The target is the CRISPR-associated endoribonuclease Cas2, from the Terrabacteria group.

Target sequence: MRYVIAYDIADDRRRYQVAKFLEGWGRRVQESVFECDLSTEELEKVSSHLKALMNASEDRCHIYRLCGECVPRRRALGLGDLEPEWAETVVT

Starting nanobody, numbered sequentially along the chain: QVQLQESGGGLVQPGGSLRLSCAASGSTSSILYMGWYRQPPGKQREWVATILNVDIPVYADSVKGRFAISRDNAKNTVYLQMNDLKPEDTAVYYCNAQQRGSDSWGQGTQVTVSS

All structures and binding effects described here are predicted by computation, not measured in a laboratory.

## Trial 1: L52F and Q98T

With L52F and Q98T, predicted binding suffers relative to the starting design, our reference. In the reference, L52 in the binder's CDR2 loop packs on target Q17 and F21, while Q98 in CDR3 hydrogen-bonds to the backbone of target G24 and rests on W25. The variant has no reliable pose, so its contacts are unknown. Threonine may be too short to replace glutamine, but the edits cannot be judged separately.

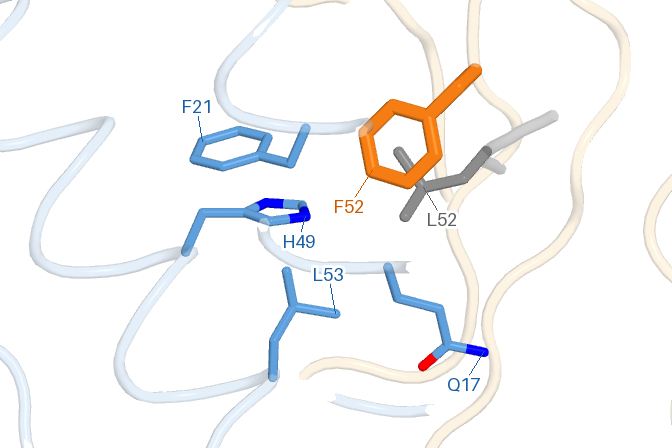
L52F is shown with the old side chain in gray, the new one in orange, and target Q17, F21, H49 and L53 in blue. These views use one predicted model apiece and draw its polar contacts as dashes; only those that persist from model to model count as bonds in the text.

## Trial 2: L32Y and N96K

L32Y and N96K in the binder produce much looser predicted binding than the reference. L32 in CDR1 originally lies against target G24, and N96 in CDR3 grazes target K45. The variant cannot be placed with confidence. Tyrosine might crowd the helix at G24, and the new lysine might repel K45.

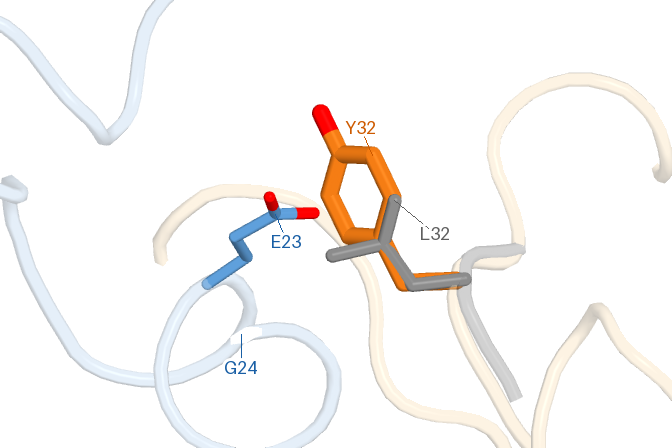
L32Y is laid onto the reference pose beside target E23 and G24.

## Trial 3: L52Y and G101N

The modelled grip of the L52Y and G101N variant loosens. The edits put a large ring with a polar tip against target Q17 and F21, and add a side chain where CDR3's G101 makes a backbone-to-backbone hydrogen bond with target G24. No trustworthy pose emerges to show which change is poorly tolerated.

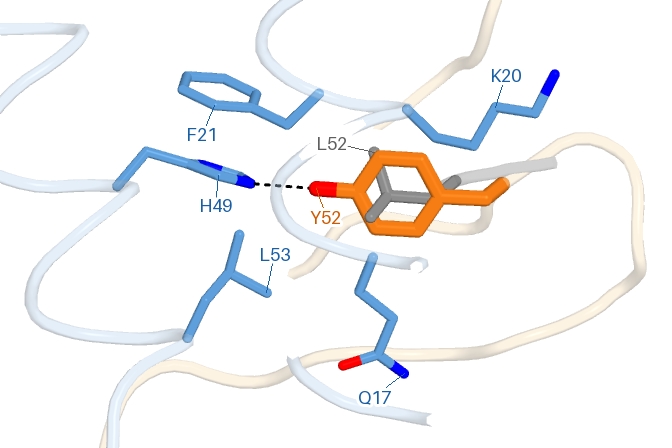
L52Y is shown with target Q17, K20, F21, H49 and L53.

## Trial 4: Y33F and S102R

The predicted effect of Y33F and S102R is neutral, so the reference stays. Y33 in CDR1 packs on target F21 and hydrogen-bonds to W25 and the F21 backbone. Phenylalanine lacks the hydroxyl and keeps only the packing, which suggests that the ring matters more. Position 102 in CDR3 has no lasting target contact as serine or arginine.

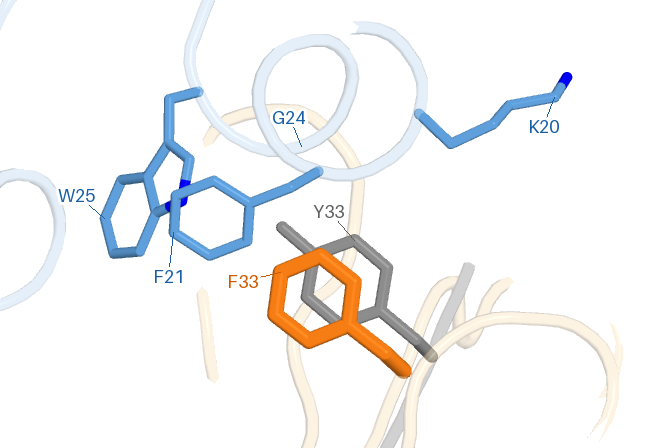
Y33F is shown with target K20, F21, G24 and W25.

## Trial 5: L52T and R100K

With L52T and R100K, predicted target engagement falls below that of the reference. Threonine offers less nonpolar surface than leucine for covering target Q17 and F21. Lysine keeps the charge of CDR3's R100, which only brushes target E23, G24 and G26. Lost packing is a plausible cause, although the pose is too uncertain to confirm it.

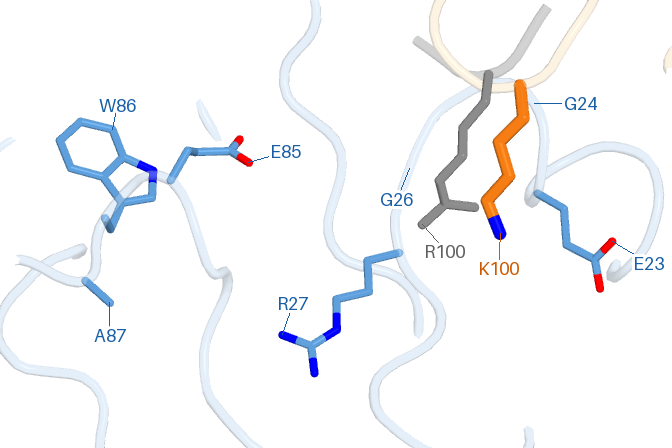
R100K is shown with target residues including E23, G24 and G26.

## Trial 6: T50Y and I56H

T50Y with I56H is a loss for predicted binding. In the reference's CDR2, T50 packs on and hydrogen-bonds to target H49, while I56 leans on target Q17. The variant has no dependable pose. A tyrosine ring may not fit where the small threonine sits, and histidine may replace isoleucine's nonpolar surface poorly.

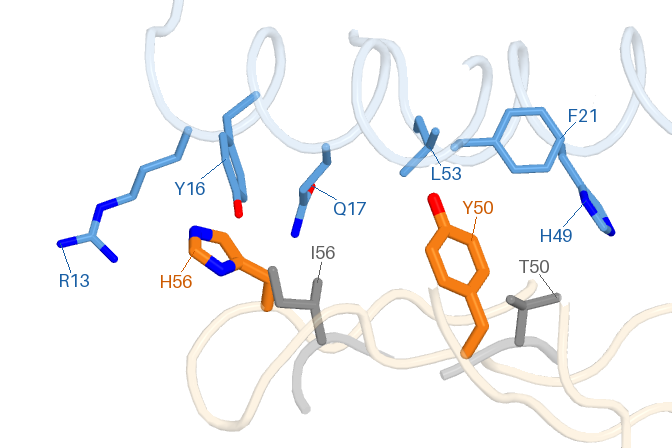
T50Y and I56H are shown with target residues including Q17, F21 and H49.

## Trial 7: Y33F and Y59P

With Y33F and Y59P, predicted binding is essentially unaffected, and neither edit is kept. F33 again holds on to target F21 while giving up tyrosine's hydrogen bonds, further evidence that the hydroxyl is dispensable. Position 59 in CDR2 only skims target A52, before and after, which may explain why proline is tolerated.

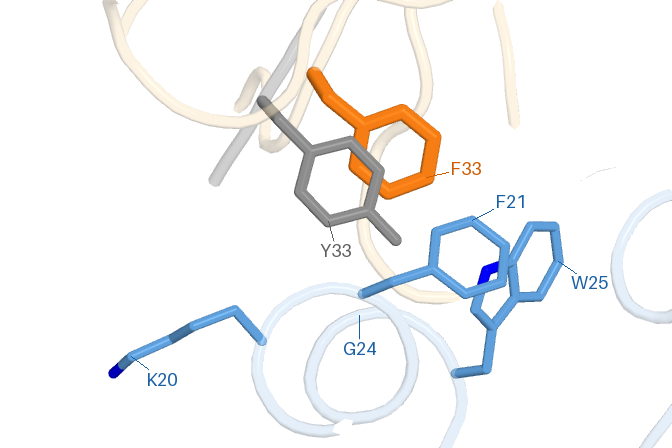
Y33F is shown beside target F21 and W25, with K20 and G24 also drawn.

## Trial 8: Y33L and T50I

Y33L and T50I produce looser computed binding than the reference. Leucine removes the aromatic ring that meets target F21, along with the hydroxyl. Isoleucine branches like threonine, but its side chain cannot hydrogen-bond to target H49. Either loss could matter, and the variant gives no convincing pose to distinguish them.

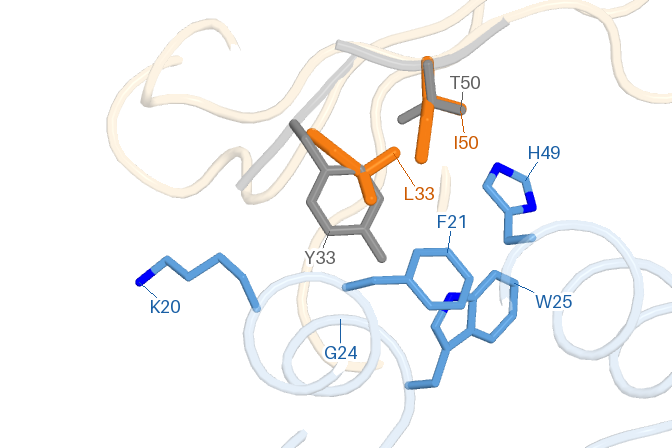
Y33L and T50I are laid onto the reference pose near target F21, W25 and H49.

## Trial 9: T50E and L52P

The predicted grip of the T50E and L52P variant loosens sharply, and its placement is uncertain. Glutamate brings a long, charged side chain to threonine's spot against target H49. Proline removes the leucine that covers target Q17 and F21, and it constrains the backbone, so it could also distort CDR2.

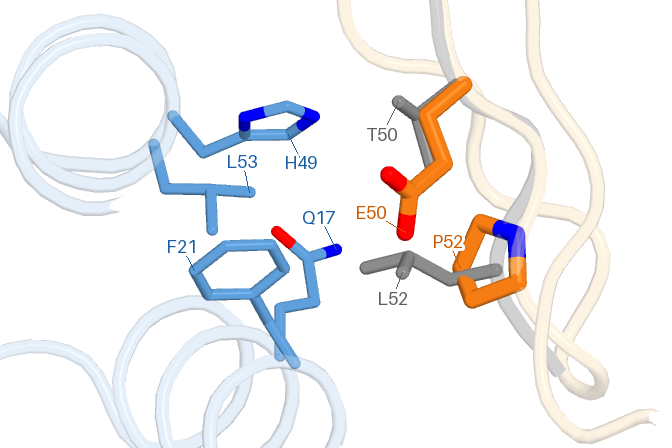
T50E and L52P are laid onto the reference pose near target Q17, F21, H49 and L53.

## Trial 10: V58I and G101N

The predicted effect of V58I and G101N is favorable, and this variant becomes the reference. V58 in CDR2 packs on target A52 and L53, whereas the larger I58 packs on L53. N101 preserves the backbone hydrogen bond to target G24. Binder R45 also comes near target K45, a pairing of like charges that should not help.

The contacts do not explain the gain, and neither edit can claim it alone. However, asparagine is evidently acceptable at 101, which points suspicion in trial 3 toward L52Y.

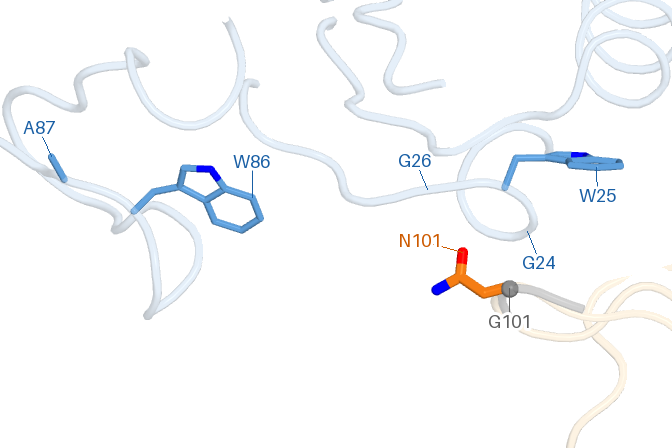
G101N is shown with target residues including G24, W25 and G26.

## Trial 11: L52F and Y59P

With L52F and Y59P, predicted target engagement drops far below that of the new reference. There, L52 packs on target F21 and Y59 has only a glancing contact with A52. The variant cannot be positioned reliably. Proline was tolerated in trial 7, so the phenylalanine may be at fault, but so may the combination or the changed background.

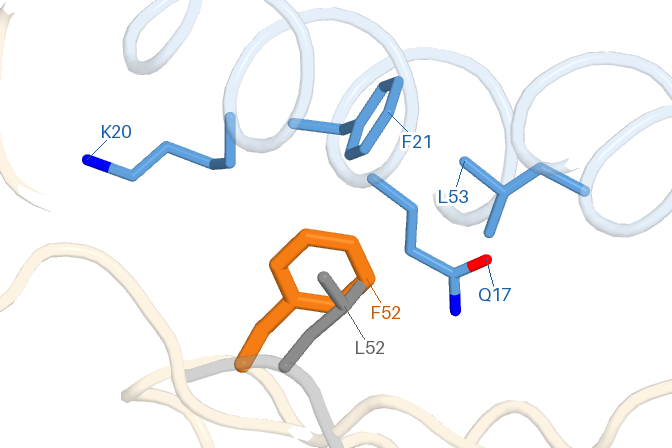
L52F is shown with target Q17, K20, F21 and L53.

## Trial 12: D103E

D103E is a gain for predicted binding and is carried forward. D103 in CDR3 forms a salt bridge with target K45 in the starting design, but has no stable contact in the current reference. Glutamate, one methylene longer, makes that bridge and also packs on target W25. Its extra reach seems to outweigh the cost of approaching the negatively charged target E42. Because this edit comes alone, the gain can be assigned to it.

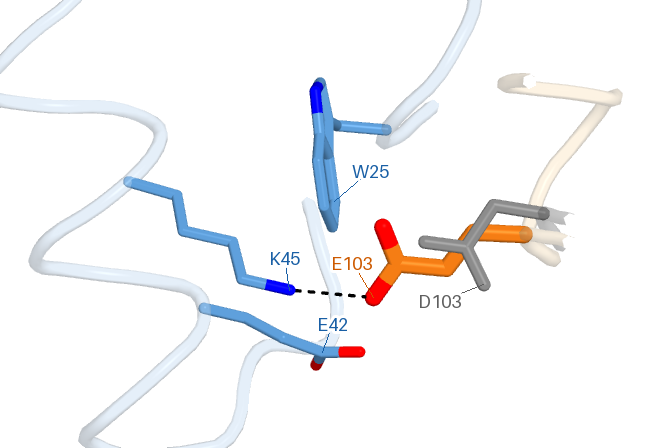
D103E is shown with target W25, E42 and K45.

## Trial 13: L52N and R100K

With L52N and R100K, predicted binding suffers badly, and no credible pose remains. Polar asparagine is probably a poor substitute for leucine against target Q17 and F21, while R100 has little contact with target E23 and G24 to lose. This echoes trial 5, but R100K is present both times, so position 52 cannot take the blame with certainty.

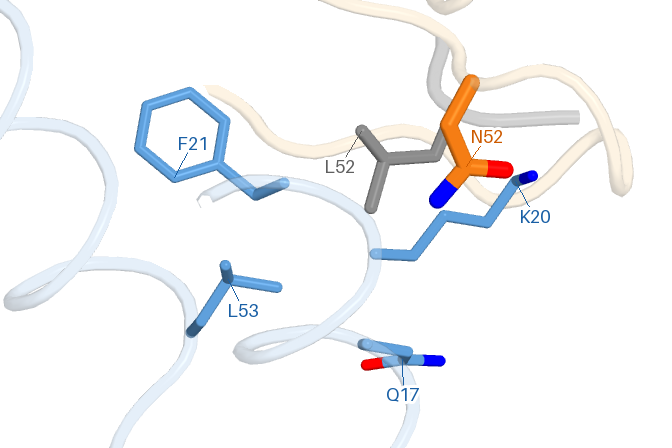
L52N is laid onto the reference pose beside target Q17, K20, F21 and L53.

## Trial 14: Y33E and Q98K

Y33E and Q98K produce predicted binding about equivalent to the reference, and are not retained. E33 gives up tyrosine's contacts with target F21 and G24, but still hydrogen-bonds to W25 and now packs on it. K98 stays against W25 while losing glutamine's hold on G24.

The pose also shifts. Binder L32 gains packing on target G24, and binder L52 and V54 reach target K20. Meanwhile L52 leaves target Q17, I58 leaves A52 (a contact present in this reference), and N101 loses its backbone bond to G24. The tie probably reflects compensation in a different arrangement.

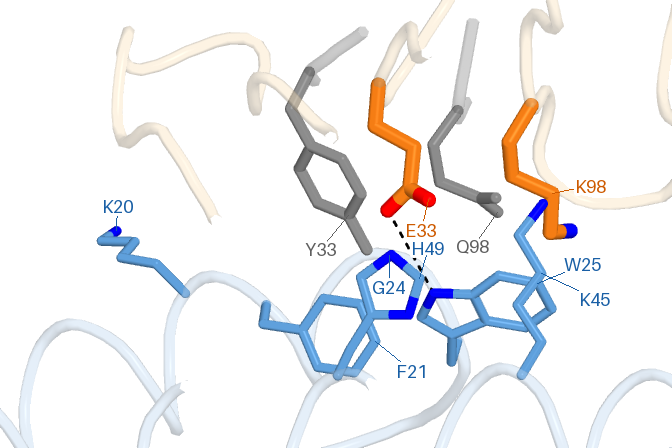
Y33E and Q98K are shown with target residues including F21, G24 and W25.

## Trial 15: R100Y

The modelled grip of the R100Y variant loosens. Tyrosine, like arginine, makes only faint contact with target E23 and G24, and elsewhere binder I58 loses its packing on target A52. Removing a positive charge near E23 may contribute, but the local contacts offer no clear explanation.

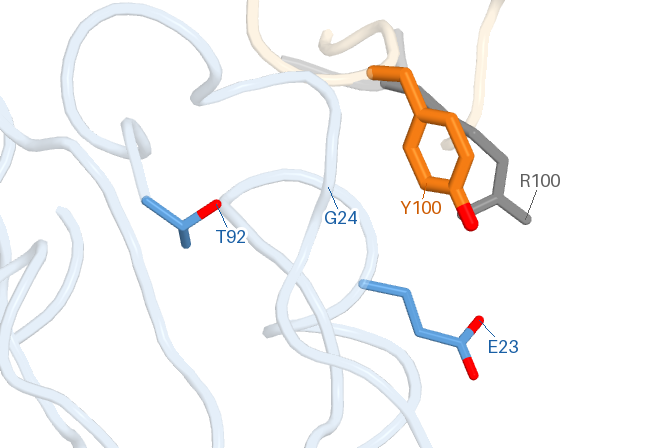
R100Y is shown with target E23, G24 and T92.

## Trial 16: L52F and V54N

The predicted effect of L52F and V54N is favorable, making this the new reference. F52 keeps leucine's packing on target Q17 and F21 and extends to L53, spanning the two helices. In CDR2, V54 has no persistent contact, whereas N54 hydrogen-bonds to Q17. Binder I58 gains packing on target H49, while I56 loses it on Q17.

L52F also appears in the setbacks of trials 1 and 11, so a larger ring is not automatically better. Its value may depend on N54 or other surrounding residues, or N54 may supply the gain.

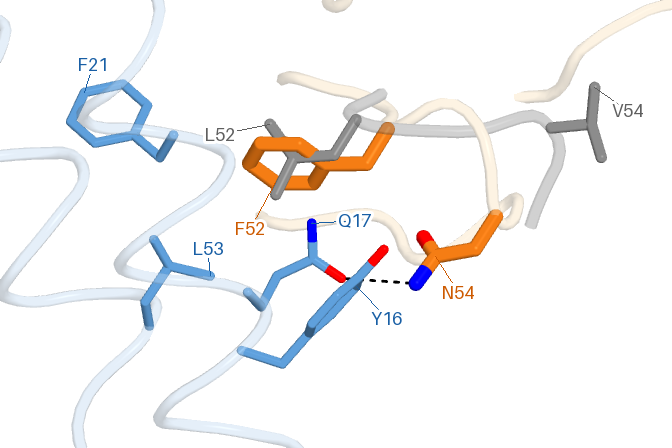
L52F and V54N are shown with target Y16, Q17, F21 and L53.

## Trial 17: N54D and Q99R

With N54D and Q99R, predicted target engagement is comparable to the reference, which stays. Aspartate, similar in shape to asparagine, keeps the hydrogen bond to target Q17. Position 99 in CDR3 remains at the fringe of target G24. Binder R100 loses a hydrogen bond that it makes to the target E23 backbone in the reference, without an evident net cost.

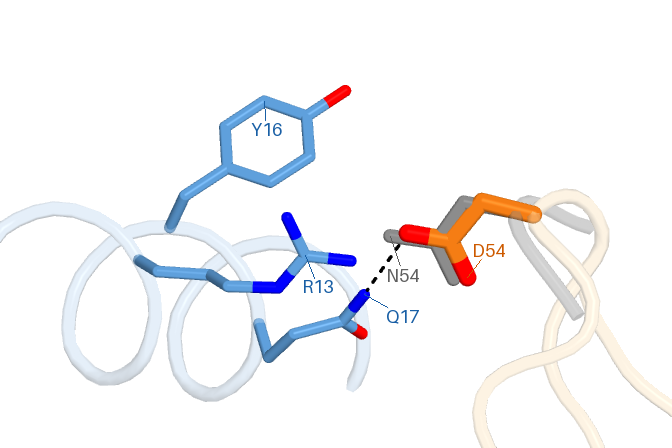
N54D is shown with target R13, Y16 and Q17.

## What the predictions favor

The best design comes from trial 16 and carries L52F, V54N, V58I, G101N and D103E. It is predicted to bind far better than the start, with moderate confidence in the modelled interface.

Final sequence: QVQLQESGGGLVQPGGSLRLSCAASGSTSSILYMGWYRQPPGKQREWVATIFNNDIPIYADSVKGRFAISRDNAKNTVYLQMNDLKPEDTAVYYCNAQQRNSESWGQGTQVTVSS

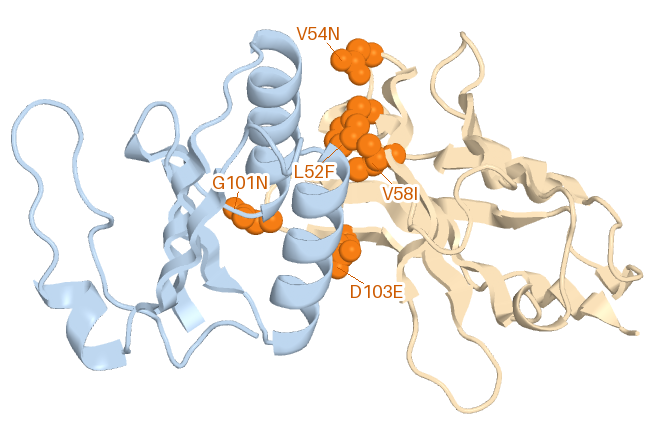
The final complex shows the target in pale blue, the binder in pale orange, and side chains that differ from the start as orange spheres.

The predictions favor a binder that covers target F21 and L53 with nonpolar side chains. That means an aromatic ring at binder position 33, leucine or, in the right setting, phenylalanine at 52, and isoleucine or valine at 58. Glutamate at 33 holds level only alongside Q98K and a shifted pose.

Around this patch, the favored design supplies polar partners: asparagine at 54 for target Q17, with aspartate tolerated, and a small threonine at 50 for H49. Binder Q98, R100 and N101 hold the target backbone at E23 and G24, and glutamate at 103 reaches W25 and K45. Framework residues Y37 and W47 pack on target K45 and the S48, H49 and A52 patch, respectively, though neither is varied.

The predictions disfavor tyrosine at 100. From paired edits, they also caution against polar residues or proline at 52, larger replacements at 50, lysine at 100, and L32Y with N96K.